The starting design was a 113-residue nanobody directed at an SMI1/KNR4 family protein from Bacteroidales, or possibly one domain of it.

Target: MEQSIPNLFEIVYSNVGGTKYNVEEQKYMDFIPGFLLIHIDEWISHYRKLAQITNNIYFPILCNYSSDYIAMNGLTGEICEIFHDEESIGVLFKDSNHFFKTLVANYKNNVYFLDDDGYLDYDEDKEYEVASQLNPDVAYWKI

Starting nanobody: DVQLQASGGGSVQAGGSLRLSCVASQNVFKRREVGWYRQVPGSQRERVALIRGRKPVYAGSVEGRFTISRDNAKNSIYLQMNNLKPEDSAVYYCRAFRKYYYWGQGTQVTVSS

Here is the predicted structure of the unmutated complex.
């Protein structure tokens, strides 16, 4: 079954433009803890970099400052974490719907929160609890 | 302002064990990526062991011999190093990320044959 990649990106970028890097405003850049939403103007550059890292087709969604990604597998539609210095690729979510539902649930359940310094922080135990309930067939969350 | 204090290095004969500790001044080890790197003079720092989420990730040269762990109540991470070899001799650095990368000052490990 082929997943429609334009629908996910249309929904996301219809509502937000992403975040461009700004050293003076890094405090407010995270979309989830440790990762920013790739700005639409920078998306092609990140796509090409991710293709070089993986030798496969991945559609980048989130990145960090170390060129690590949360991205959709272009063949399977799975949402994966991809580290620049690791050959194995971790599957986080079966598809974009599970990704979105888990993201919303993390915010609703205060898995994500602002710390005393104003940085977006998270409760790892709650993250695994919420994600494993919503993604019972994904091994990543069962550890 | 975050400070990481590494300790537990020392000299040991090949086959021996050491346990490294890294204590943070703030709660920075509840993050997606924390862990240990090492450096021999004249080389770049190389990954030794990291915790990514709940998954430990090891360099191939240390897998099966080293174990990384985390104690969030003590703001600490640890590296248990077993069956040490002379090629494990290096300065070991802990690292955490929150806005920026924070590095410990390093602790020397020396393994003699």
């Amino acid at each position: 079954m082929e997943q429609s990649i334009p629908n996910l990106f249309e929904i996301v970028y219809s509502n937000v433009g992403g975040t461009k890097y700004n050293v003076e405003e890094q405090k407010y850049m995270d979309f989830i803890p440790g990762f920013l939403l790739i700005h639409i103007d920078e998306w092609i550059s990140h796509y090409r970099k991710l293709a070089q890292i993986t030798n496969n087709i991945y559609f980048p969604i989130l990145c960090n400052y170390s060129s690590d990604y949360i991205a959709m597998n272009g063949l399977t539609g799975e949402i994966c974490e991809i580290f620049h210095d690791e050959e194995s690729i971790g599957v986080l979510f079966k598809d974009s719907n599970h990704f979105f539902k888990t993201l919303v649930a993390n915010y609703k359940n205060n898995v994500y929160f602002l710390d005393d310094d104003g940085y977006l922080d998270y409760d790892e135990d709650k993250e695994y609890e919420v994600a494993s309930q919503l993604n019972p067939d994904v091994a990543y969350w069962k550890i | 302002d975050v400070q990481l204090q590494a300790s537990g290095g020392g000299s040991v004969q090949a086959g021996g064990s050491l346990r490294l500790s890294c204590v943070a001044s703030q709660n920075v080890f509840k993050r997606r990526e924390v862990g240990w790197y090492r450096q021999v003079p004249g080389s770049q720092r190389e990954r030794v062991a990291l915790i990514r989420g709940r998954k430990p990730v090891y360099a191939g040269s240390v897998e099966g011999r080293f174990t990384i762990s985390r104690d969030n109540a003590k703001n600490s991470i640890y590296l248990q190093m077993n069956n040490l070899k002379p090629e494990d001799s290096a300065v070991y650095y802990c690292r955490a990320f929150r806005k920026y990368y924070y590095w410990g000052q390093g602790t020397q490990v020396t393994v003699s044959s």

All structures and outcomes described here are unverified predictions from a structural model. Numbering is sequential along each chain and follows no antibody scheme.

The nanobody sat against an acidic surface, held mostly by salt bridges. In CDR1, R31 paired with target D121 and R32 with target E127, while E33 lay near the like-charged target D68. In CDR2, R52 paired with target D85 and E86, K55 with E86, and R54 with D125. In CDR3, R98 reached target D115 and D117, K99 rested on target Y119, and Y101 hydrogen-bonded to target S66.

## Candidate 1

The binder bearing R31->F and F97->L was predicted to underperform the starting design. Phenylalanine could not keep R31's salt bridge to target D121, and F97 had made no steady contact. The candidate could not be placed reliably on the target.

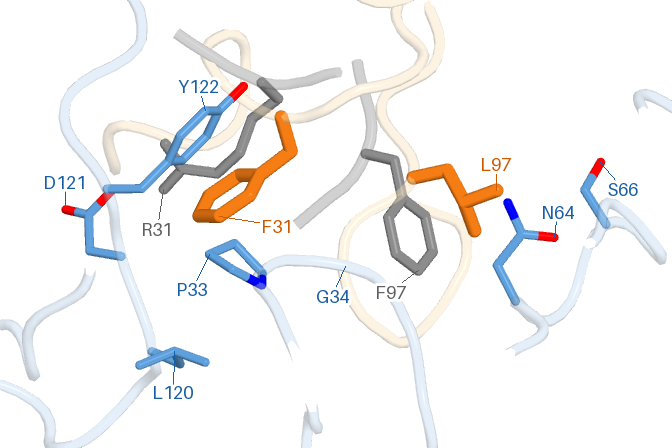
R31->F and F97->L near target P33, D121 and Y122, with old side chains gray, new ones orange and target residues blue. These views use one predicted model apiece and draw its polar contacts as dashes; a bond that most other predictions lack is treated as absent in the text.

## Candidate 2

The R32->Y replacement was predicted to be strongly detrimental. R32 had lain against target F35, bonded through its backbone to Y122 and paired with E127. Losing the charge may have mattered in this arrangement, but the new position was too uncertain to tell.

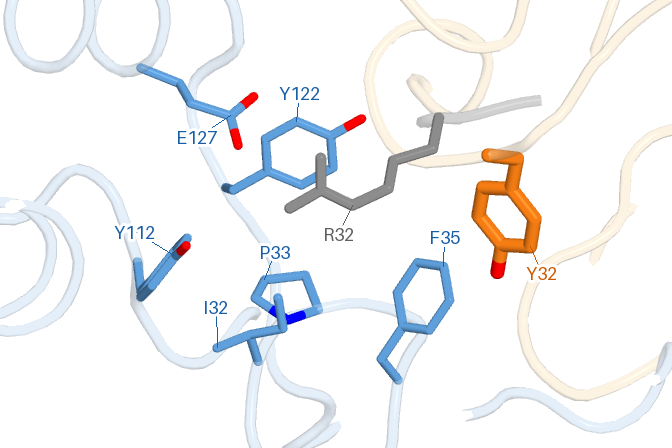
R32->Y, overlaid on the earlier pose, near target F35, Y122 and E127.

## Candidate 3

When R31->F was introduced alone, predicted binding declined. No dependable pose emerged, and the likely cost was again the salt bridge to target D121.

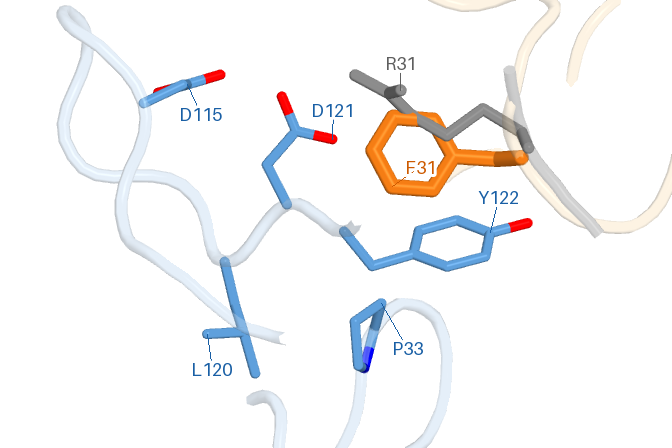
R31->F near target P33, D121 and Y122.

## Candidate 4

Together, R31->F, R32->Y, E33->L and F97->L probably left the binder binding far more tightly. The pose shifted. F31 settled against target P33 and Y122, while Y32 contacted P33, F35 and F83 and hydrogen-bonded to the P33 backbone. L33 and L97 both met target F83. Binder K30 took over the salt bridge to D121, whereas binder R52 lost those to D85 and E86.

Nonpolar side chains now covered a nonpolar patch, and the acid near target D68 was gone. E33->L was the only replacement not tried earlier, but it was never isolated, so the gain belonged to the combination. All four were carried forward.

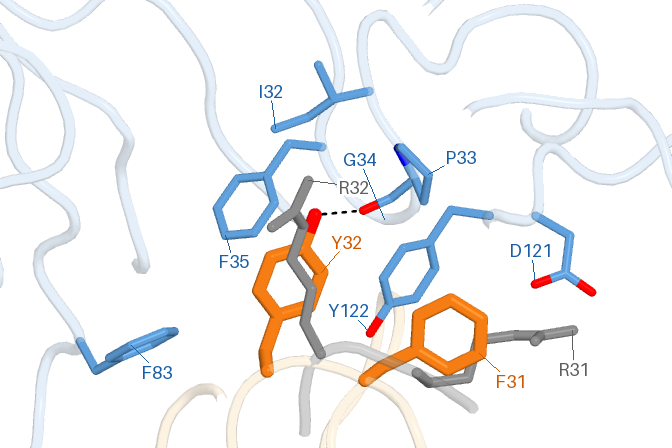
R31->F and R32->Y near target P33, F35, F83 and Y122.

## Candidate 5

K55->I gave a large predicted loss of affinity against the best design so far, and no reliable placement. Binder K55 had only grazed target A139, K142 and I143, so its contacts did not explain the loss.

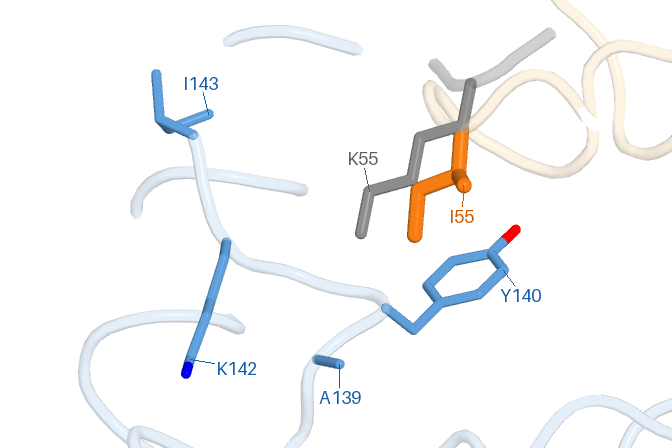
K55->I near target A139, K142 and I143.

## Candidate 6

The binder bearing R52->K, G53->D, R95->H and R98->G was predicted to fall far short of the best design so far. R52 had paired with target E81, R95 had paired with D85, and R98 had bonded to the L120 backbone. The replacements removed these arginines and put an acid near target E124. Any of them could have contributed, and the pose was unresolved.

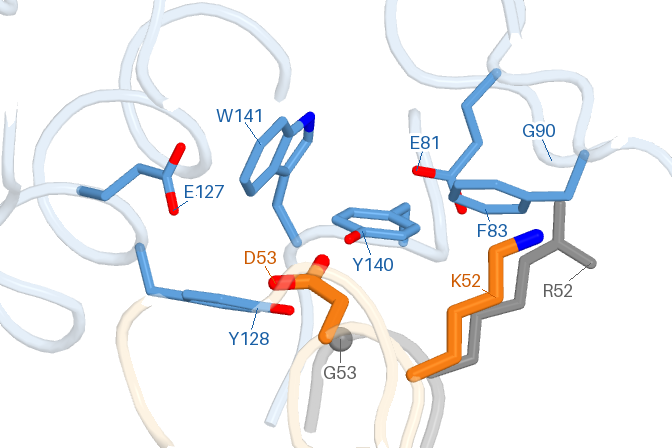
R52->K and G53->D, overlaid on the earlier pose, near target E81, F83 and Y128.

## Candidate 7

The pair P56->I and K99->Y was predicted to be beneficial. Binder position 56 made no steady contact before or after. K99 had formed a salt bridge with target D30 and touched G34 and Y65. Y99 hydrogen-bonded to D30, kept the backbone bond to Y65, and spread across Q26, G34, Y65 and Y119.

This broader contact may have outweighed the loss of a salt bridge between binder R54 and target E124, although neither replacement was tested alone. Both were carried forward.

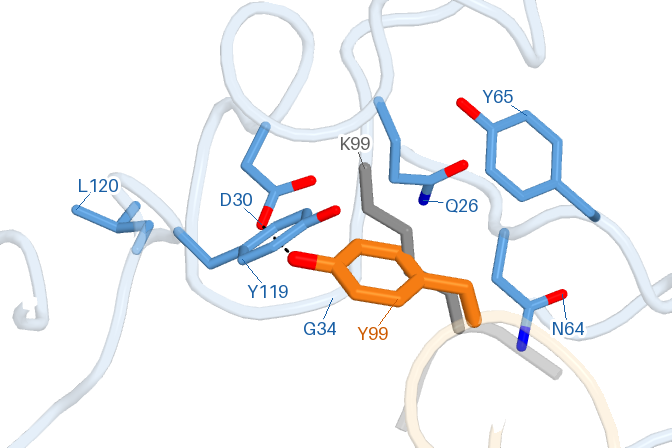
K99->Y near target Q26, D30, Y65 and Y119.

## Candidate 8

When Y101->W was introduced into the best design so far, predicted binding declined. Like tyrosine, tryptophan lay against target S66, D68 and H84 and hydrogen-bonded to D68. It also added a backbone bond to S66, so the contacts offered no clear reason for the decline.

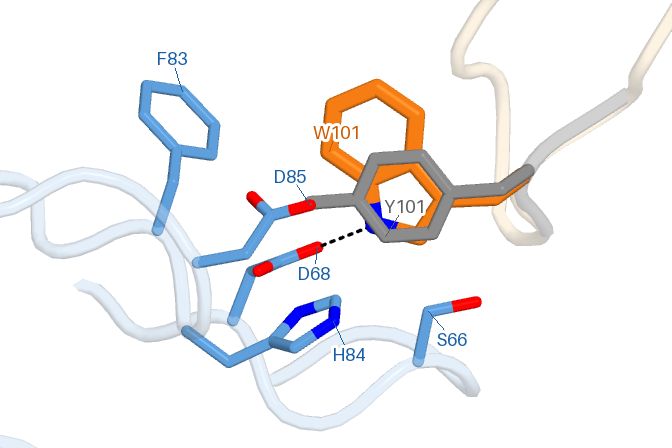
Y101->W near target S66, D68 and H84.

## Candidate 9

Y99->F probably left the binder binding much less tightly, and its position became uncertain. The replacement removed only the hydroxyl, which suggested that the hydrogen bond to target D30 was important. The earlier lysine had also offered that acid a polar partner.

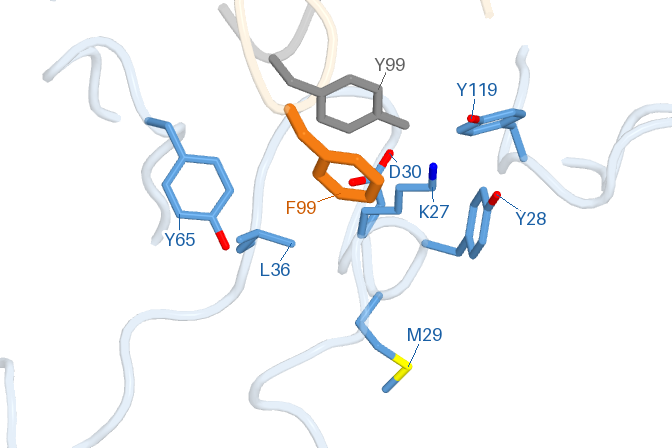
Y99->F near target D30, Y65 and Y119.

## Candidate 10

V34->P gave a predicted gain in affinity and was carried forward. Neither side chain made steady contact with the target. Proline restricts the backbone and may have steadied CDR1 beside binder L33, but the contacts did not show a cause.

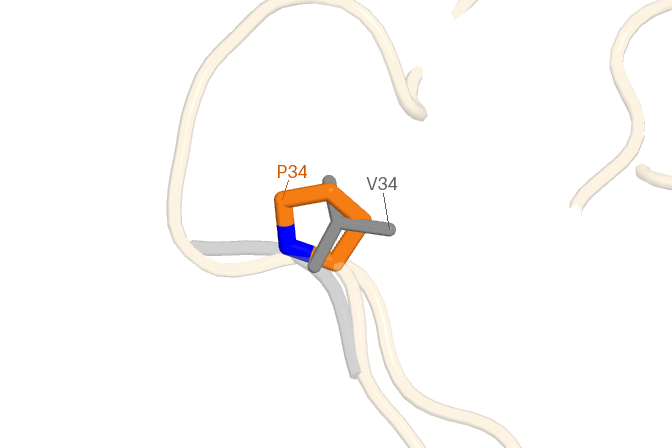
V34->P, with no target residue close enough to be drawn.

## Candidate 11

The binder bearing R52->A was predicted to perform far below the best design so far. Alanine still touched target F83 but lost the salt bridge to E81 and the hydrogen bonds to S88. Binder R54 also lost its pairing with target D125. New links from binder Y37 to target D85 and from binder R70 to target E124 evidently did not compensate. The site appeared to need arginine's reach and polar tip.

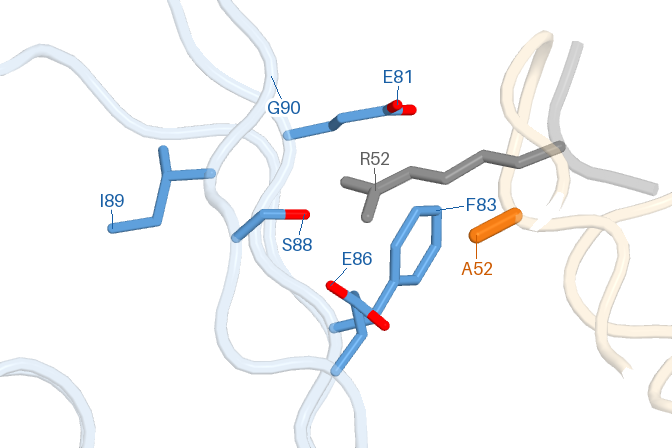
R52->A near target E81, F83 and S88.

## Candidate 12

R54->F with L97->K was predicted to be strongly detrimental, and no trustworthy pose was found. R54 had paired with target D125 and contacted Y128 and I143, while L97 had rested on target F83. The candidate removed a charge beside an acid and added one at a nonpolar contact, and either could have been responsible.

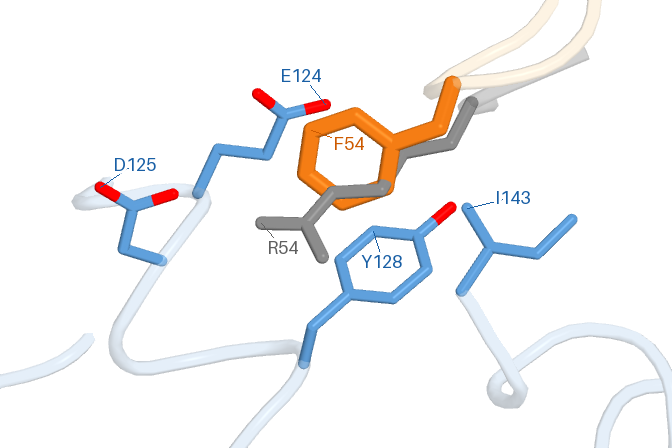
R54->F, overlaid on the earlier pose, near target D125, Y128 and I143.

## Candidate 13

When F31->E, L33->Y, R98->A and Y101->H were introduced, predicted binding declined sharply. Glutamate replaced a ring lying against target P33, D121 and Y122, possibly repelling D121. Alanine could not keep R98's salt bridge to target D115. The other replacements altered side chains that had touched target F83 and D68. With the placement uncertain, no single cause could be assigned.

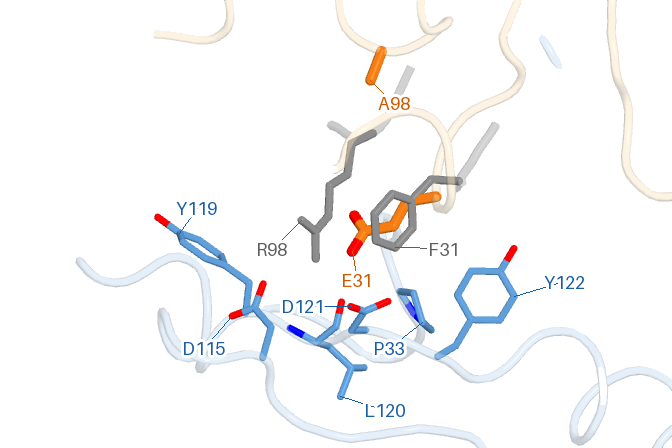
F31->E and R98->A, overlaid on the earlier pose, near target P33, D115 and D121.

## Candidate 14

Y32->R probably left the binder binding about as tightly as the best design so far. Arginine reproduced the hydrogen bond to the target P33 backbone and the contacts with F35 and F83. In this pose, either long side chain with a polar end seemed to serve, unlike in the starting design. Y32 was retained.

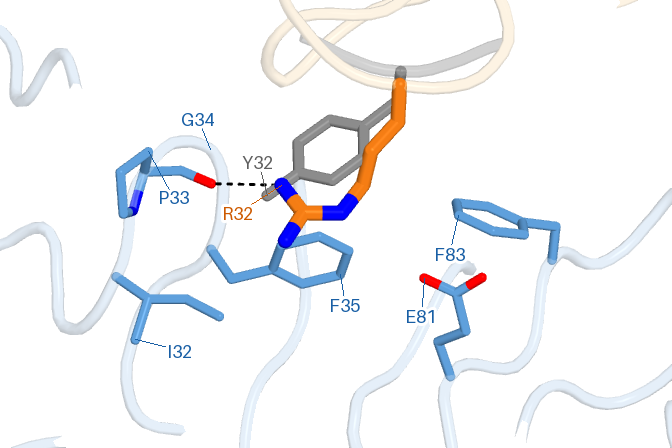
Y32->R near target P33, F35 and F83.

## Candidate 15

Y99->V gave a large predicted loss of affinity. The pose shifted, and valine only brushed target Y65, losing the contacts with Q26, D30, G34 and S66. Like phenylalanine, it had no polar group for D30, and it was probably also too short to span the site.

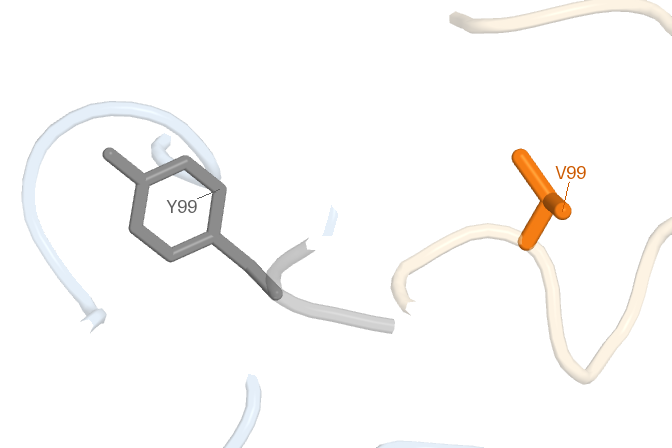
Y99->V, with the old binder overlaid on the new pose and no target residue close enough to be drawn.

## Candidate 16

The binder bearing F31->R, L50->F, R52->Q and R54->K was predicted to underperform the best design so far by a wide margin, with no settled pose. It gave up the ring against target P33 and Y122, the charge facing E81, and the arginine that had engaged D125 and I143. It also added bulk where L50 had grazed target E86. These effects could not be separated.

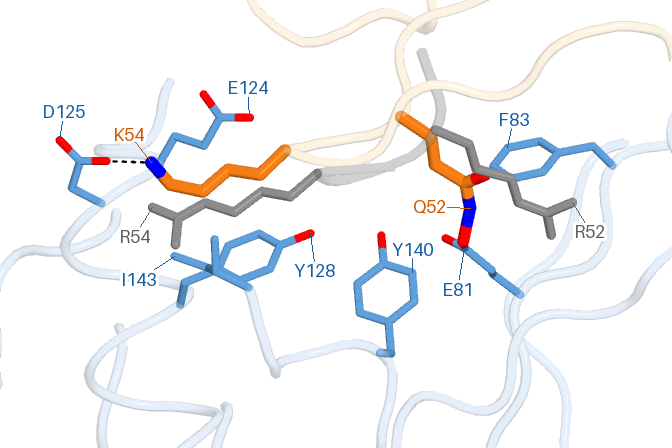
R52->Q and R54->K near target E81, F83, D125 and Y128.

## Final design

Candidate 10 was the best overall, with a confidently modelled interface and far better predicted binding than the start. It carried R31->F, R32->Y, E33->L, V34->P, P56->I, F97->L and K99->Y.

Final sequence: DVQLQASGGGSVQAGGSLRLSCVASQNVFKFYLPGWYRQVPGSQRERVALIRGRKIVYAGSVEGRFTISRDNAKNSIYLQMNNLKPEDSAVYYCRALRYYYYWGQGTQVTVSS

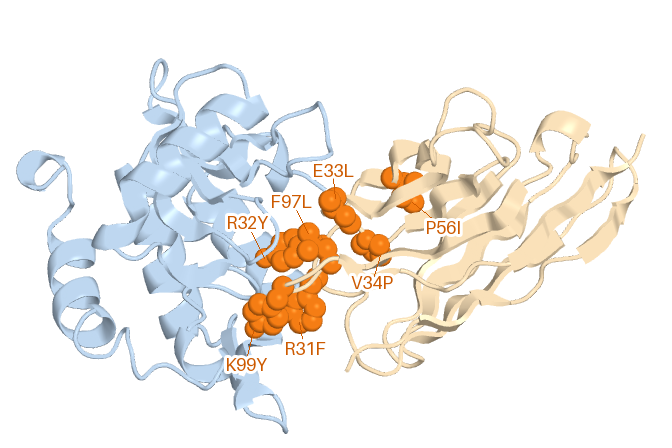
The final complex, with the target pale blue, the binder pale orange and the replaced side chains as orange spheres.

The predictions favored nonpolar contact with target P33, F35, F83 and Y122, supplied by binder F31, L33 and L97, with either tyrosine or arginine at position 32. Around this patch they favored basic binder residues facing target acids: K30 at D121, R52 at E81, R54 at D125, R95 at D85 and R98 at D115. Of these, only R52 was tested alone. Binder position 99 did best with tyrosine, offering a ring to target Y65 and a hydroxyl to D30, and position 101 preferred tyrosine to tryptophan. Binder P34 and K55 were also favored, for reasons the contacts left open.

The predictions argued against purely nonpolar side chains at binder position 99 and against truncating R52. Less directly, they argued against placing acids beside the target's own. They also cautioned against judging replacements only in isolation, since R31->F and R32->Y each lowered predicted binding alone yet belonged to the combination that raised it most.